# Designing a nanobody against a Dyadobacter DUF2642 protein

The target is a DUF2642 domain-containing protein from Dyadobacter, possibly a single domain of it. The binder is a 125-residue nanobody.

Target sequence: MSKRLVRISSTQLSAQLQSLVKQEITAVLNNGKTYFGTLASFNENSLVIEDTRSHPHTLVISELYEVVYDANSALNINS

Starting nanobody: QVQLQESGGGLVQAGGSLRLSCAASGRTDSVYFMGWFRQAPGKEREFVATIDLILDETYYTDSVKGRFTISRDNAKNTVYLQMNSLKPDDTAVYYCAAARGGGGGPLTESEADYWGQGTQVTVSS

Co-folded model of the target and the binder:
């Protein structure tokens, strides 16, 4: 199995968030902290990631360094 | 899975008010959006209102702004649609919808994961 990681910088993120809804992503914050889970919602300023225990976390988009997702895995997340 | 049950529909005179309820049951902890759609006879189903249950944002179609208010209970298992100043054009079957995700605006039909059976609202002149 191979991964096809796609990295989206914080400056390009807002244009791509709609396509990532309900997909697994990793959010990397400017301070180095990371969150892995499913993108549940977003607005202009924030996004919500649901972790593997089904707990939502609200992250401020201006504090993000990048979002990473596996393009191969994204094809199978929506069930 | 999630089941949605609408209630509160009925017949009301123009200018009147109704309050619709939608109760969610089952595995509701990953439902992050709930909303209302409606379908008038001979027309396609249209978006009415959505609430993002985490970010607390609401969205309305233009024809209902200022007249309809979407809200939720403290347990976040039930949403309401308060419909004031009703017009004959509001006559439709109103459907509750719920989603595990969405964003950037009103919930779309394709984003909705669960649907109720609908409740009839009839506004007479």
């Amino acid at each position: 199995m191979s991964k096809r990681l796609v990295r989206i910088s914080s400056t390009q993120l807002s244009a791509q968030l709609q396509s990532l809804v309900k997909q697994e992503i990793t959010a990397v914050l400017n301070n180095g902290k990371t969150y892995f889970g499913t993108l549940a919602s977003f607005n202009e300023n924030s996004l919500v990631i649901e972790d593997t225990r089904s707990h939502p976390h609200t992250l401020v988009i201006s504090e993000l360094y990048e979002v990473v997702y596996d393009a191969n895995s994204a094809l199978n997340i929506n069930s | 899975q999630v089941q949605l049950q609408e209630s509160g529909g009925g017949l009301v005179q123009a200018g009147g008010s109704l309050r619709l309820s939608c109760a969610a049951s089952g595995r509701t902890d990953s439902v992050y959006f709930m909303g209302w759609f409606r379908q008038a006879p001979g027309k396609e189903r249209e978006f009415v209102a959505t609430i993002d249950l985490i970010l607390d944002e609401t969205y309305y179609t233009d024809s209902v702004k200022g007249r309809f208010t979407i809200s939720r209970d403290n347990a976040k298992n039930t949403v309401y649609l308060q419909m004031n100043s009703l017009k004959p054009d509001d006559t439709a079957v109103y459907y509750c919808a719920a989603a595990r995700g969405g964003g950037g605006g009103p919930l779309t039909e394709s984003e909705a994961d669960y649907w109720g059976q609908g409740t009839q609202v009839t506004v007479s002149s």

Every structure and outcome here is computed, and nothing has been measured. Residues are numbered sequentially along each chain, without an antibody scheme.

The site centres on target strand residues Ala40, Ser41, Phe42, Val48, Glu50 and Pro56, and all three nanobody binding loops reach it. In CDR1, Ser30 and Tyr32 hydrogen-bond to target Glu50. In CDR2, Ile54 and Leu55 cover target Val48, while Asp52 and Glu57 hydrogen-bond to target Ser41 and Asn43, respectively. Glycine-rich CDR3 pairs with the target's backbone, and its Asp113 forms a salt bridge with target Lys22.

Each design swaps nanobody residues in the current lead, the best design so far, beginning with the starting sequence.

## 1. Positions 54 and 102

Arginine in place of Ile54, with alanine in place of Gly102, is predicted to diminish binding sharply. In the lead, Ile54 rests on target Val48 and Pro56, and Gly102 shares a backbone hydrogen bond with target Ala40. The variant cannot be placed reliably, so its contacts are unknown. A charge may suit that nonpolar patch poorly, or the added methyl may crowd the paired backbones.

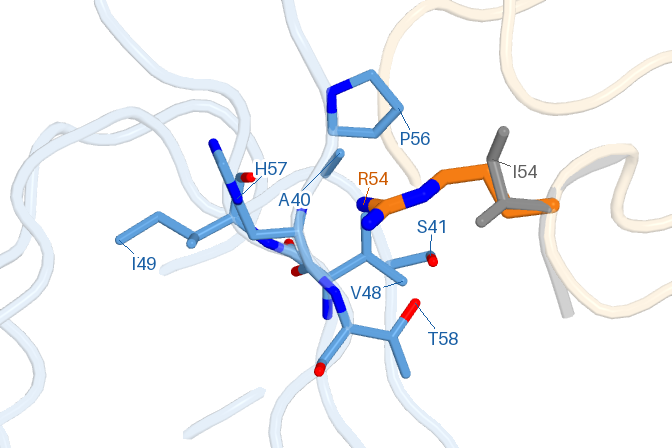
Arginine (orange) in place of Ile54 (gray), overlaid on the lead's pose near target Val48 and Pro56 (blue). In every panel, a dashed line is a polar contact in that particular model; the description keeps to bonds found in a majority of the models.

## 2. Positions 29 and 55

With serine in place of Asp29 and isoleucine in place of Leu55, the design greatly underperforms in silico. Asp29 only grazes target Ser54, whereas Leu55 nestles against target Phe42, Asn43 and Val48. No dependable complex emerges. Isoleucine branches nearer the backbone and may fit differently, although either swap could be responsible.

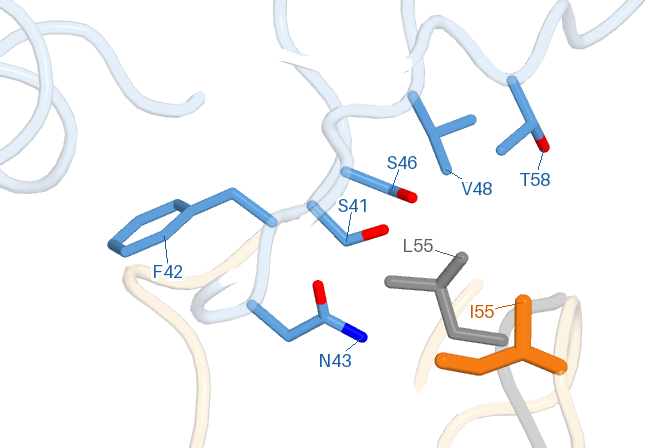
Isoleucine in place of Leu55, overlaid on the lead's pose near target Phe42, Asn43 and Val48.

## 3. Positions 32 and 101

Arginine in place of Tyr32, plus leucine in place of Gly101, is predicted to be strongly deleterious. Tyr32 lies against target Ala40, Glu50 and Pro56 while hydrogen-bonding to that glutamate; Gly101 skims target Val21, Lys22 and Ala40. The new arrangement is uncertain. Arginine could complement the glutamate's charge but probably cannot replace the ring's packing.

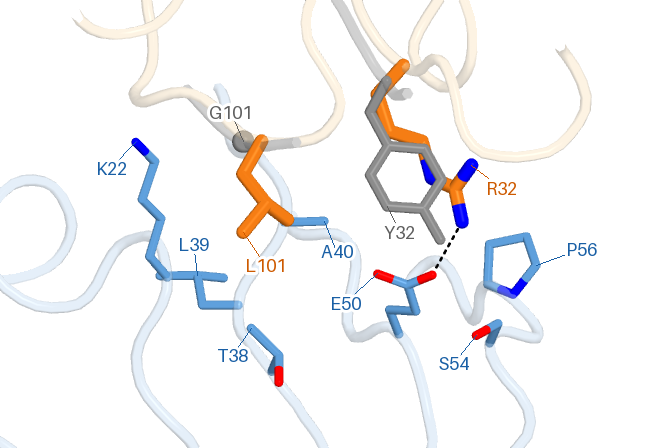
Arginine in place of Tyr32 and leucine in place of Gly101, with target Lys22, Ala40, Glu50 and Pro56.

## 4. Positions 33 and 104

A design with valine in place of Phe33 and lysine in place of Gly104 outperforms the lead in silico. Phe33 touches target Ser41, but valine finds no lasting partner. Gly104's backbone hydrogen bond with target Phe42 gives way to lysine packing against that residue, a backbone hydrogen bond to target Gln18 and a salt bridge with target Glu44. Nanobody Glu111 loses its own bond to target Gln18.

The lysine's reach and positive charge plausibly explain the gain, though it is not tested alone. Both swaps carry forward.

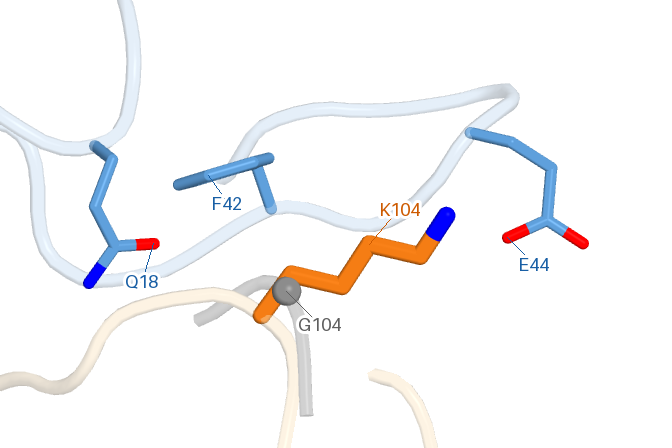
Lysine in place of Gly104, with target Gln18, Phe42 and Glu44.

## 5. Positions 29 and 103

Combining glutamate in place of Asp29 with leucine in place of Gly103 is predicted to diminish binding greatly. Asp29 brushes target Glu50 and Ser54, and Gly103 lightly meets target Gln18, Val21 and Phe42. The variant has no trustworthy placement. Light contact need not mean spare room, since glycine may be what lets a loop lie close.

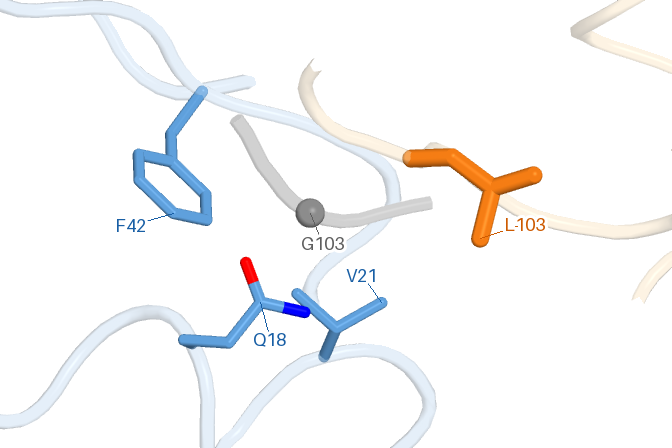
Leucine in place of Gly103, with target Gln18, Val21 and Phe42.

## 6. Position 111

Aspartate in place of Glu111 is predicted to be highly deleterious. The side chain keeps its charge and shortens by one carbon, and the backbone hydrogen bond to target Lys22 persists. The contacts do not explain this loss.

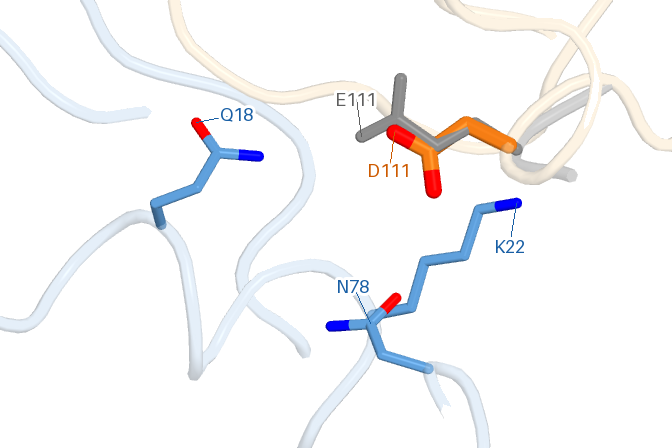
Aspartate in place of Glu111, with target Gln18, Lys22 and Asn78.

## 7. Positions 29 and 32

Tyrosine in place of Asp29, together with proline in place of Tyr32, underperforms badly in silico. No convincing complex is modelled. Proline removes the ring and hydroxyl that meet target Glu50 and may also distort CDR1. The added bulk at position 29 could contribute.

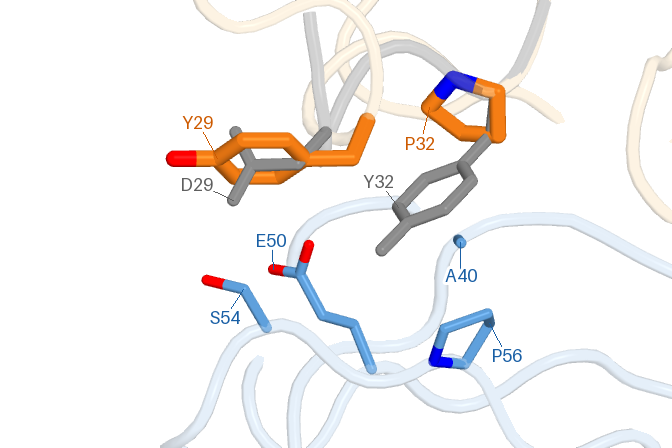
Tyrosine in place of Asp29 and proline in place of Tyr32, overlaid on the lead's pose near target Glu50, Ser54 and Pro56.

## 8. Position 55

Methionine in place of Leu55 is predicted to diminish binding severely. This swap alone leaves the nanobody's placement unresolved. Both residues are hydrophobic, so the surface formed by target Phe42, Asn43 and Val48 seems to favor leucine's particular shape over a flexible, unbranched chain.

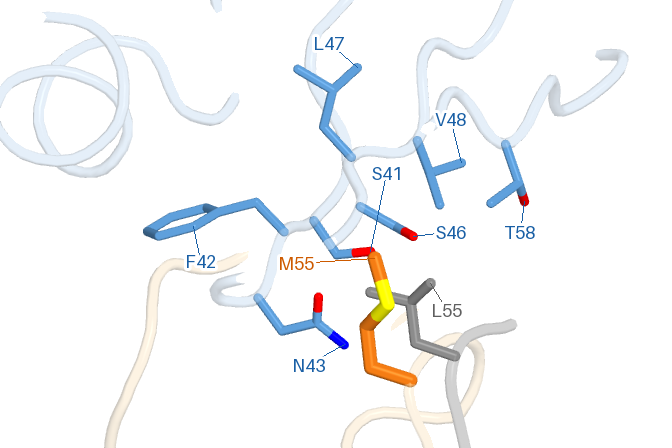
Methionine in place of Leu55, with target Phe42, Asn43 and Val48.

## 9. Positions 52 and 102

Pairing serine in place of Asp52 with phenylalanine in place of Gly102 is predicted to be very deleterious. The lead's residues hydrogen-bond to target Ser41 and Ala40, respectively, while the variant's contacts cannot be assigned. Serine may be too short to reach, and a bulky ring may pry the backbones apart.

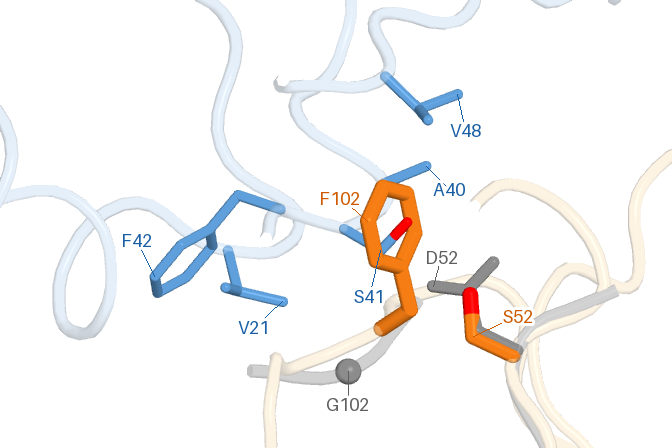
Serine in place of Asp52 and phenylalanine in place of Gly102, overlaid on the lead's pose near target Ala40 and Ser41.

## 10. Positions 102 and 104

With serine in place of Gly102 and glycine in place of Lys104, the design underperforms by a wide margin in silico. Ser102 keeps the backbone bond with target Ala40. Gly104, however, only skims target Phe42 and loses the links to target Gln18 and Glu44. This supports a role for the lysine without excluding a cost from the serine.

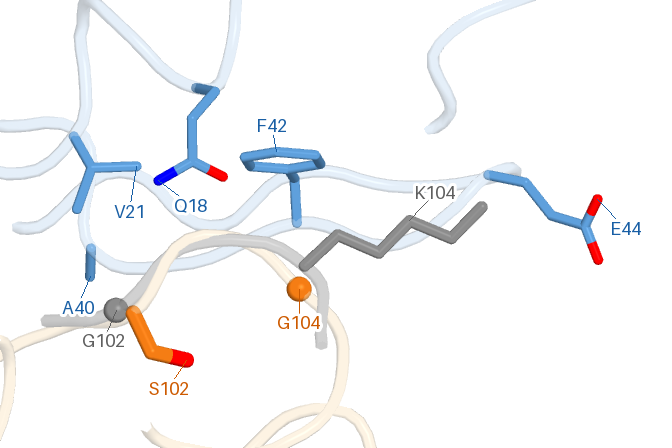
Serine in place of Gly102 and glycine in place of Lys104, with target Gln18, Ala40, Phe42 and Glu44.

## 11. Positions 32 and 111

Glycine in place of Tyr32, alongside glutamine in place of Glu111, is predicted to diminish binding steeply. Glycine leaves no side chain to cover target Ala40, Glu50 and Pro56, and glutamine removes a negative charge near target Lys22. Either could matter, and the modelled complex is too uncertain to interpret.

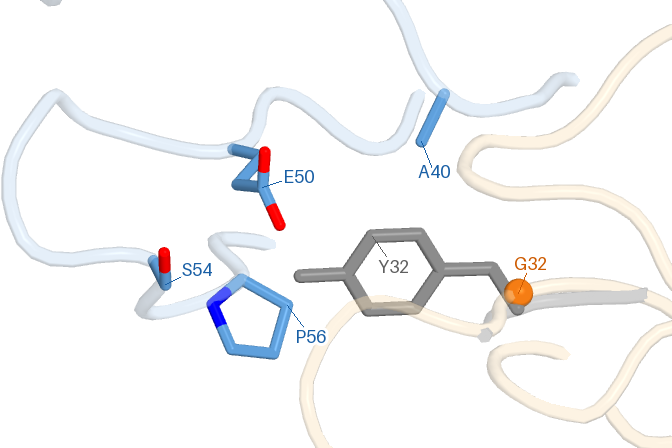
Glycine in place of Tyr32, overlaid on the lead's pose near target Ala40, Glu50 and Pro56.

## 12. Position 103

Arginine in place of Gly103 heavily underperforms in silico. Glycine's light touch on target Gln18, Val21 and Phe42 gives way to no credible arrangement at all. The loop may lack room for a large side chain or need glycine's flexibility, which also fits the leucine in design 5.

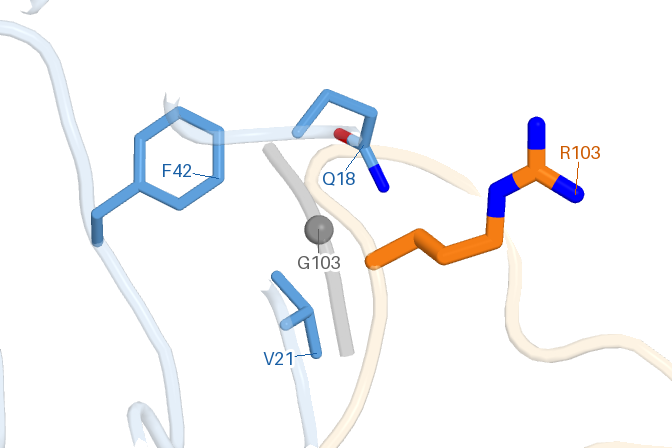
Arginine in place of Gly103, with target Gln18, Val21 and Phe42.

## 13. Position 101

Tryptophan in place of Gly101 is predicted to be strongly deleterious. Where glycine makes little contact, the ring presses against target Lys22, Thr38, Leu39 and Ala40, and nanobody Arg100 gains a salt bridge with target Glu50. However, nanobody Ser30 loses its hydrogen bond to that glutamate, and nanobody Glu111 and Asp113 lose their links to target Lys22. The extra packing apparently fails to repay the displaced polar contacts.

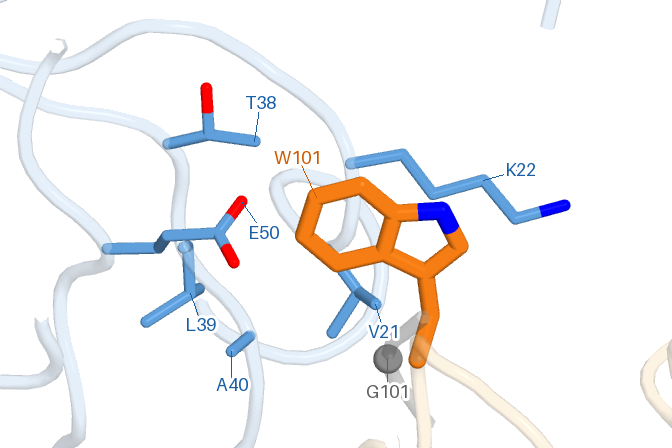
Tryptophan in place of Gly101, with target Lys22, Thr38, Leu39 and Ala40.

## 14. Positions 29 and 33

Glutamine in place of Asp29, with phenylalanine in place of Val33, is predicted to boost binding. The restored Phe33 again lies against target Ser41, while Gln29 only grazes target Ser54 and nanobody Ile54 slips off target Pro56. The gain may reflect recovered aromatic packing, less negative charge near target Glu50, or both. This design becomes the current lead.

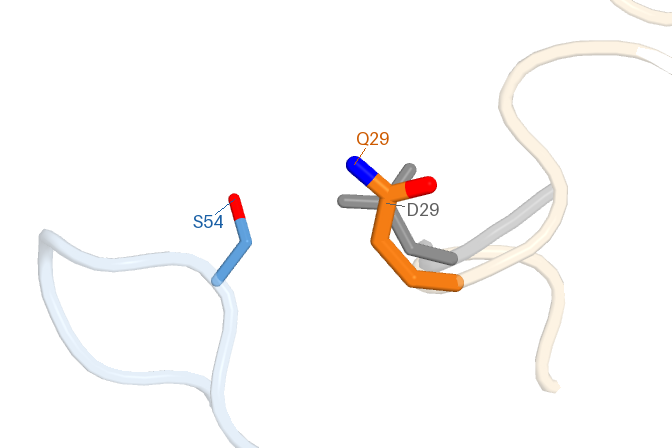
Glutamine in place of Asp29, with target Ser54.

## 15. Position 52

Glutamate in place of Asp52 outperforms the current lead in silico. It retains the hydrogen bond to target Ser41 and adds packing against that residue, suggesting that the extra carbon gives a snugger fit. Elsewhere, nanobody Gln29 settles against target Ser54. The swap is kept.

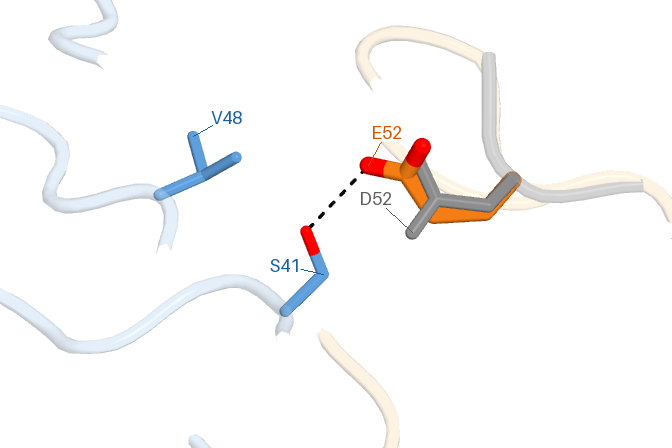
Glutamate in place of Asp52, with target Ser41 and Val48.

## 16. Positions 29 and 55

Serine in place of Gln29, plus threonine in place of Leu55, is predicted to diminish binding greatly. In the lead, Gln29 rests on target Ser54 and hydrogen-bonds to its backbone. The variant's orientation is unclear, but serine may fall short there, and small, polar threonine probably covers target Phe42 and Val48 poorly.

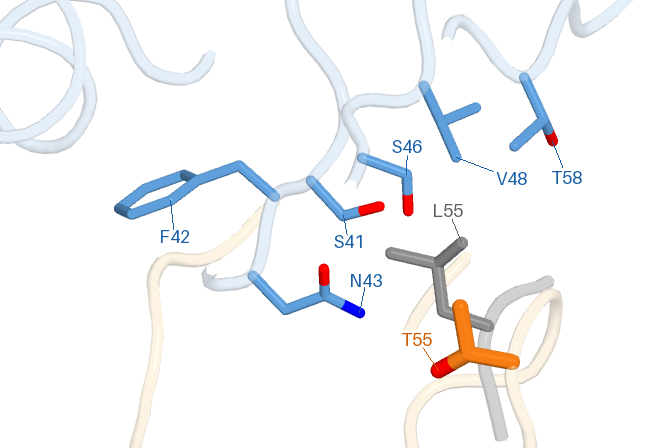
Threonine in place of Leu55, with target Phe42, Asn43 and Val48.

## 17. Positions 32 and 103

With aspartate in place of Tyr32 and isoleucine in place of Gly103, the design severely underperforms in silico. No reliable interface emerges. Aspartate removes the ring and may repel target Glu50, while isoleucine may crowd target Gln18, Val21 and Phe42.

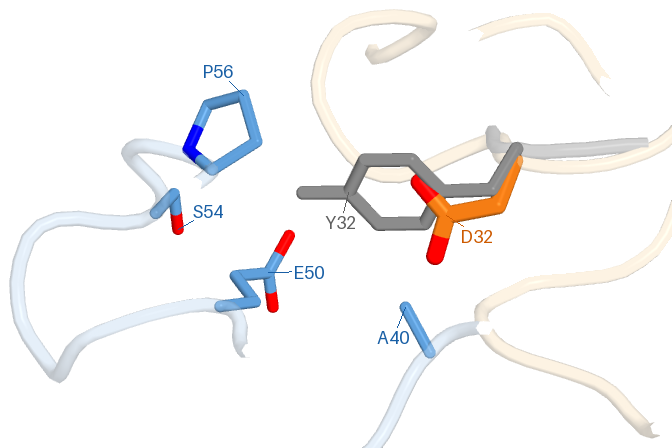
Aspartate in place of Tyr32, overlaid on the lead's pose near target Ala40, Glu50 and Pro56.

## What this target wants from a binder

Design 15 is the best overall and far outperforms the start in silico. It carries glutamine in place of Asp29, glutamate in place of Asp52 and lysine in place of Gly104, and its interface is modelled with confidence.

Final nanobody: QVQLQESGGGLVQAGGSLRLSCAASGRTQSVYFMGWFRQAPGKEREFVATIELILDETYYTDSVKGRFTISRDNAKNTVYLQMNSLKPDDTAVYYCAAARGGGKGPLTESEADYWGQGTQVTVSS

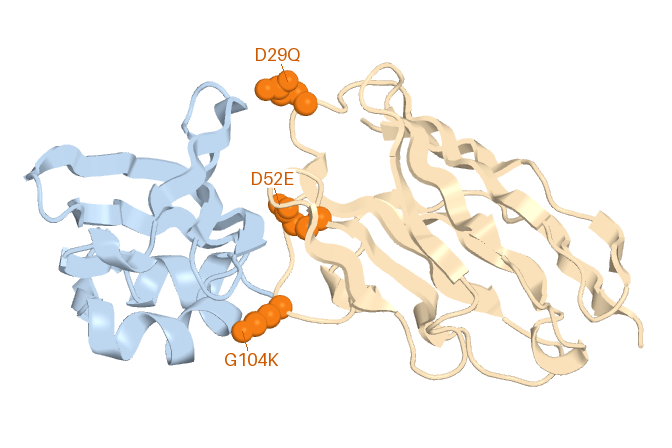
The final complex, with the target pale blue, the nanobody pale orange and side chains that differ from the start as orange spheres.

In CDR1, the predictions favor tyrosine at position 32, covering target Ala40 and Pro56 and joining nanobody Ser30 in hydrogen-bonding to target Glu50. Every design replacing it fares much worse, though each carries another swap. Neutral Gln29 and aromatic Phe33 are favored as a pair, meeting target Ser54 and Ser41.

In CDR2, they favor hydrophobic Ile54 and Leu55 over target Val48, with leucine preferred even to methionine at position 55. Glutamate suits position 52 better than aspartate, and Glu57, never varied, holds target Asn43.

In CDR3, they favor glycines at positions 101 to 103, with backbone pairing to target Ala40. Complementary charges follow: nanobody Lys104 faces target Glu44, and nanobody Glu111 and Asp113 engage target Lys22.

The predictions argue against adding bulk to those glycines, putting charged or polar residues at positions 54 and 55, or shortening nanobody Glu111. Even conservative swaps need testing at each position, since added or preserved contacts do not guarantee better predicted binding.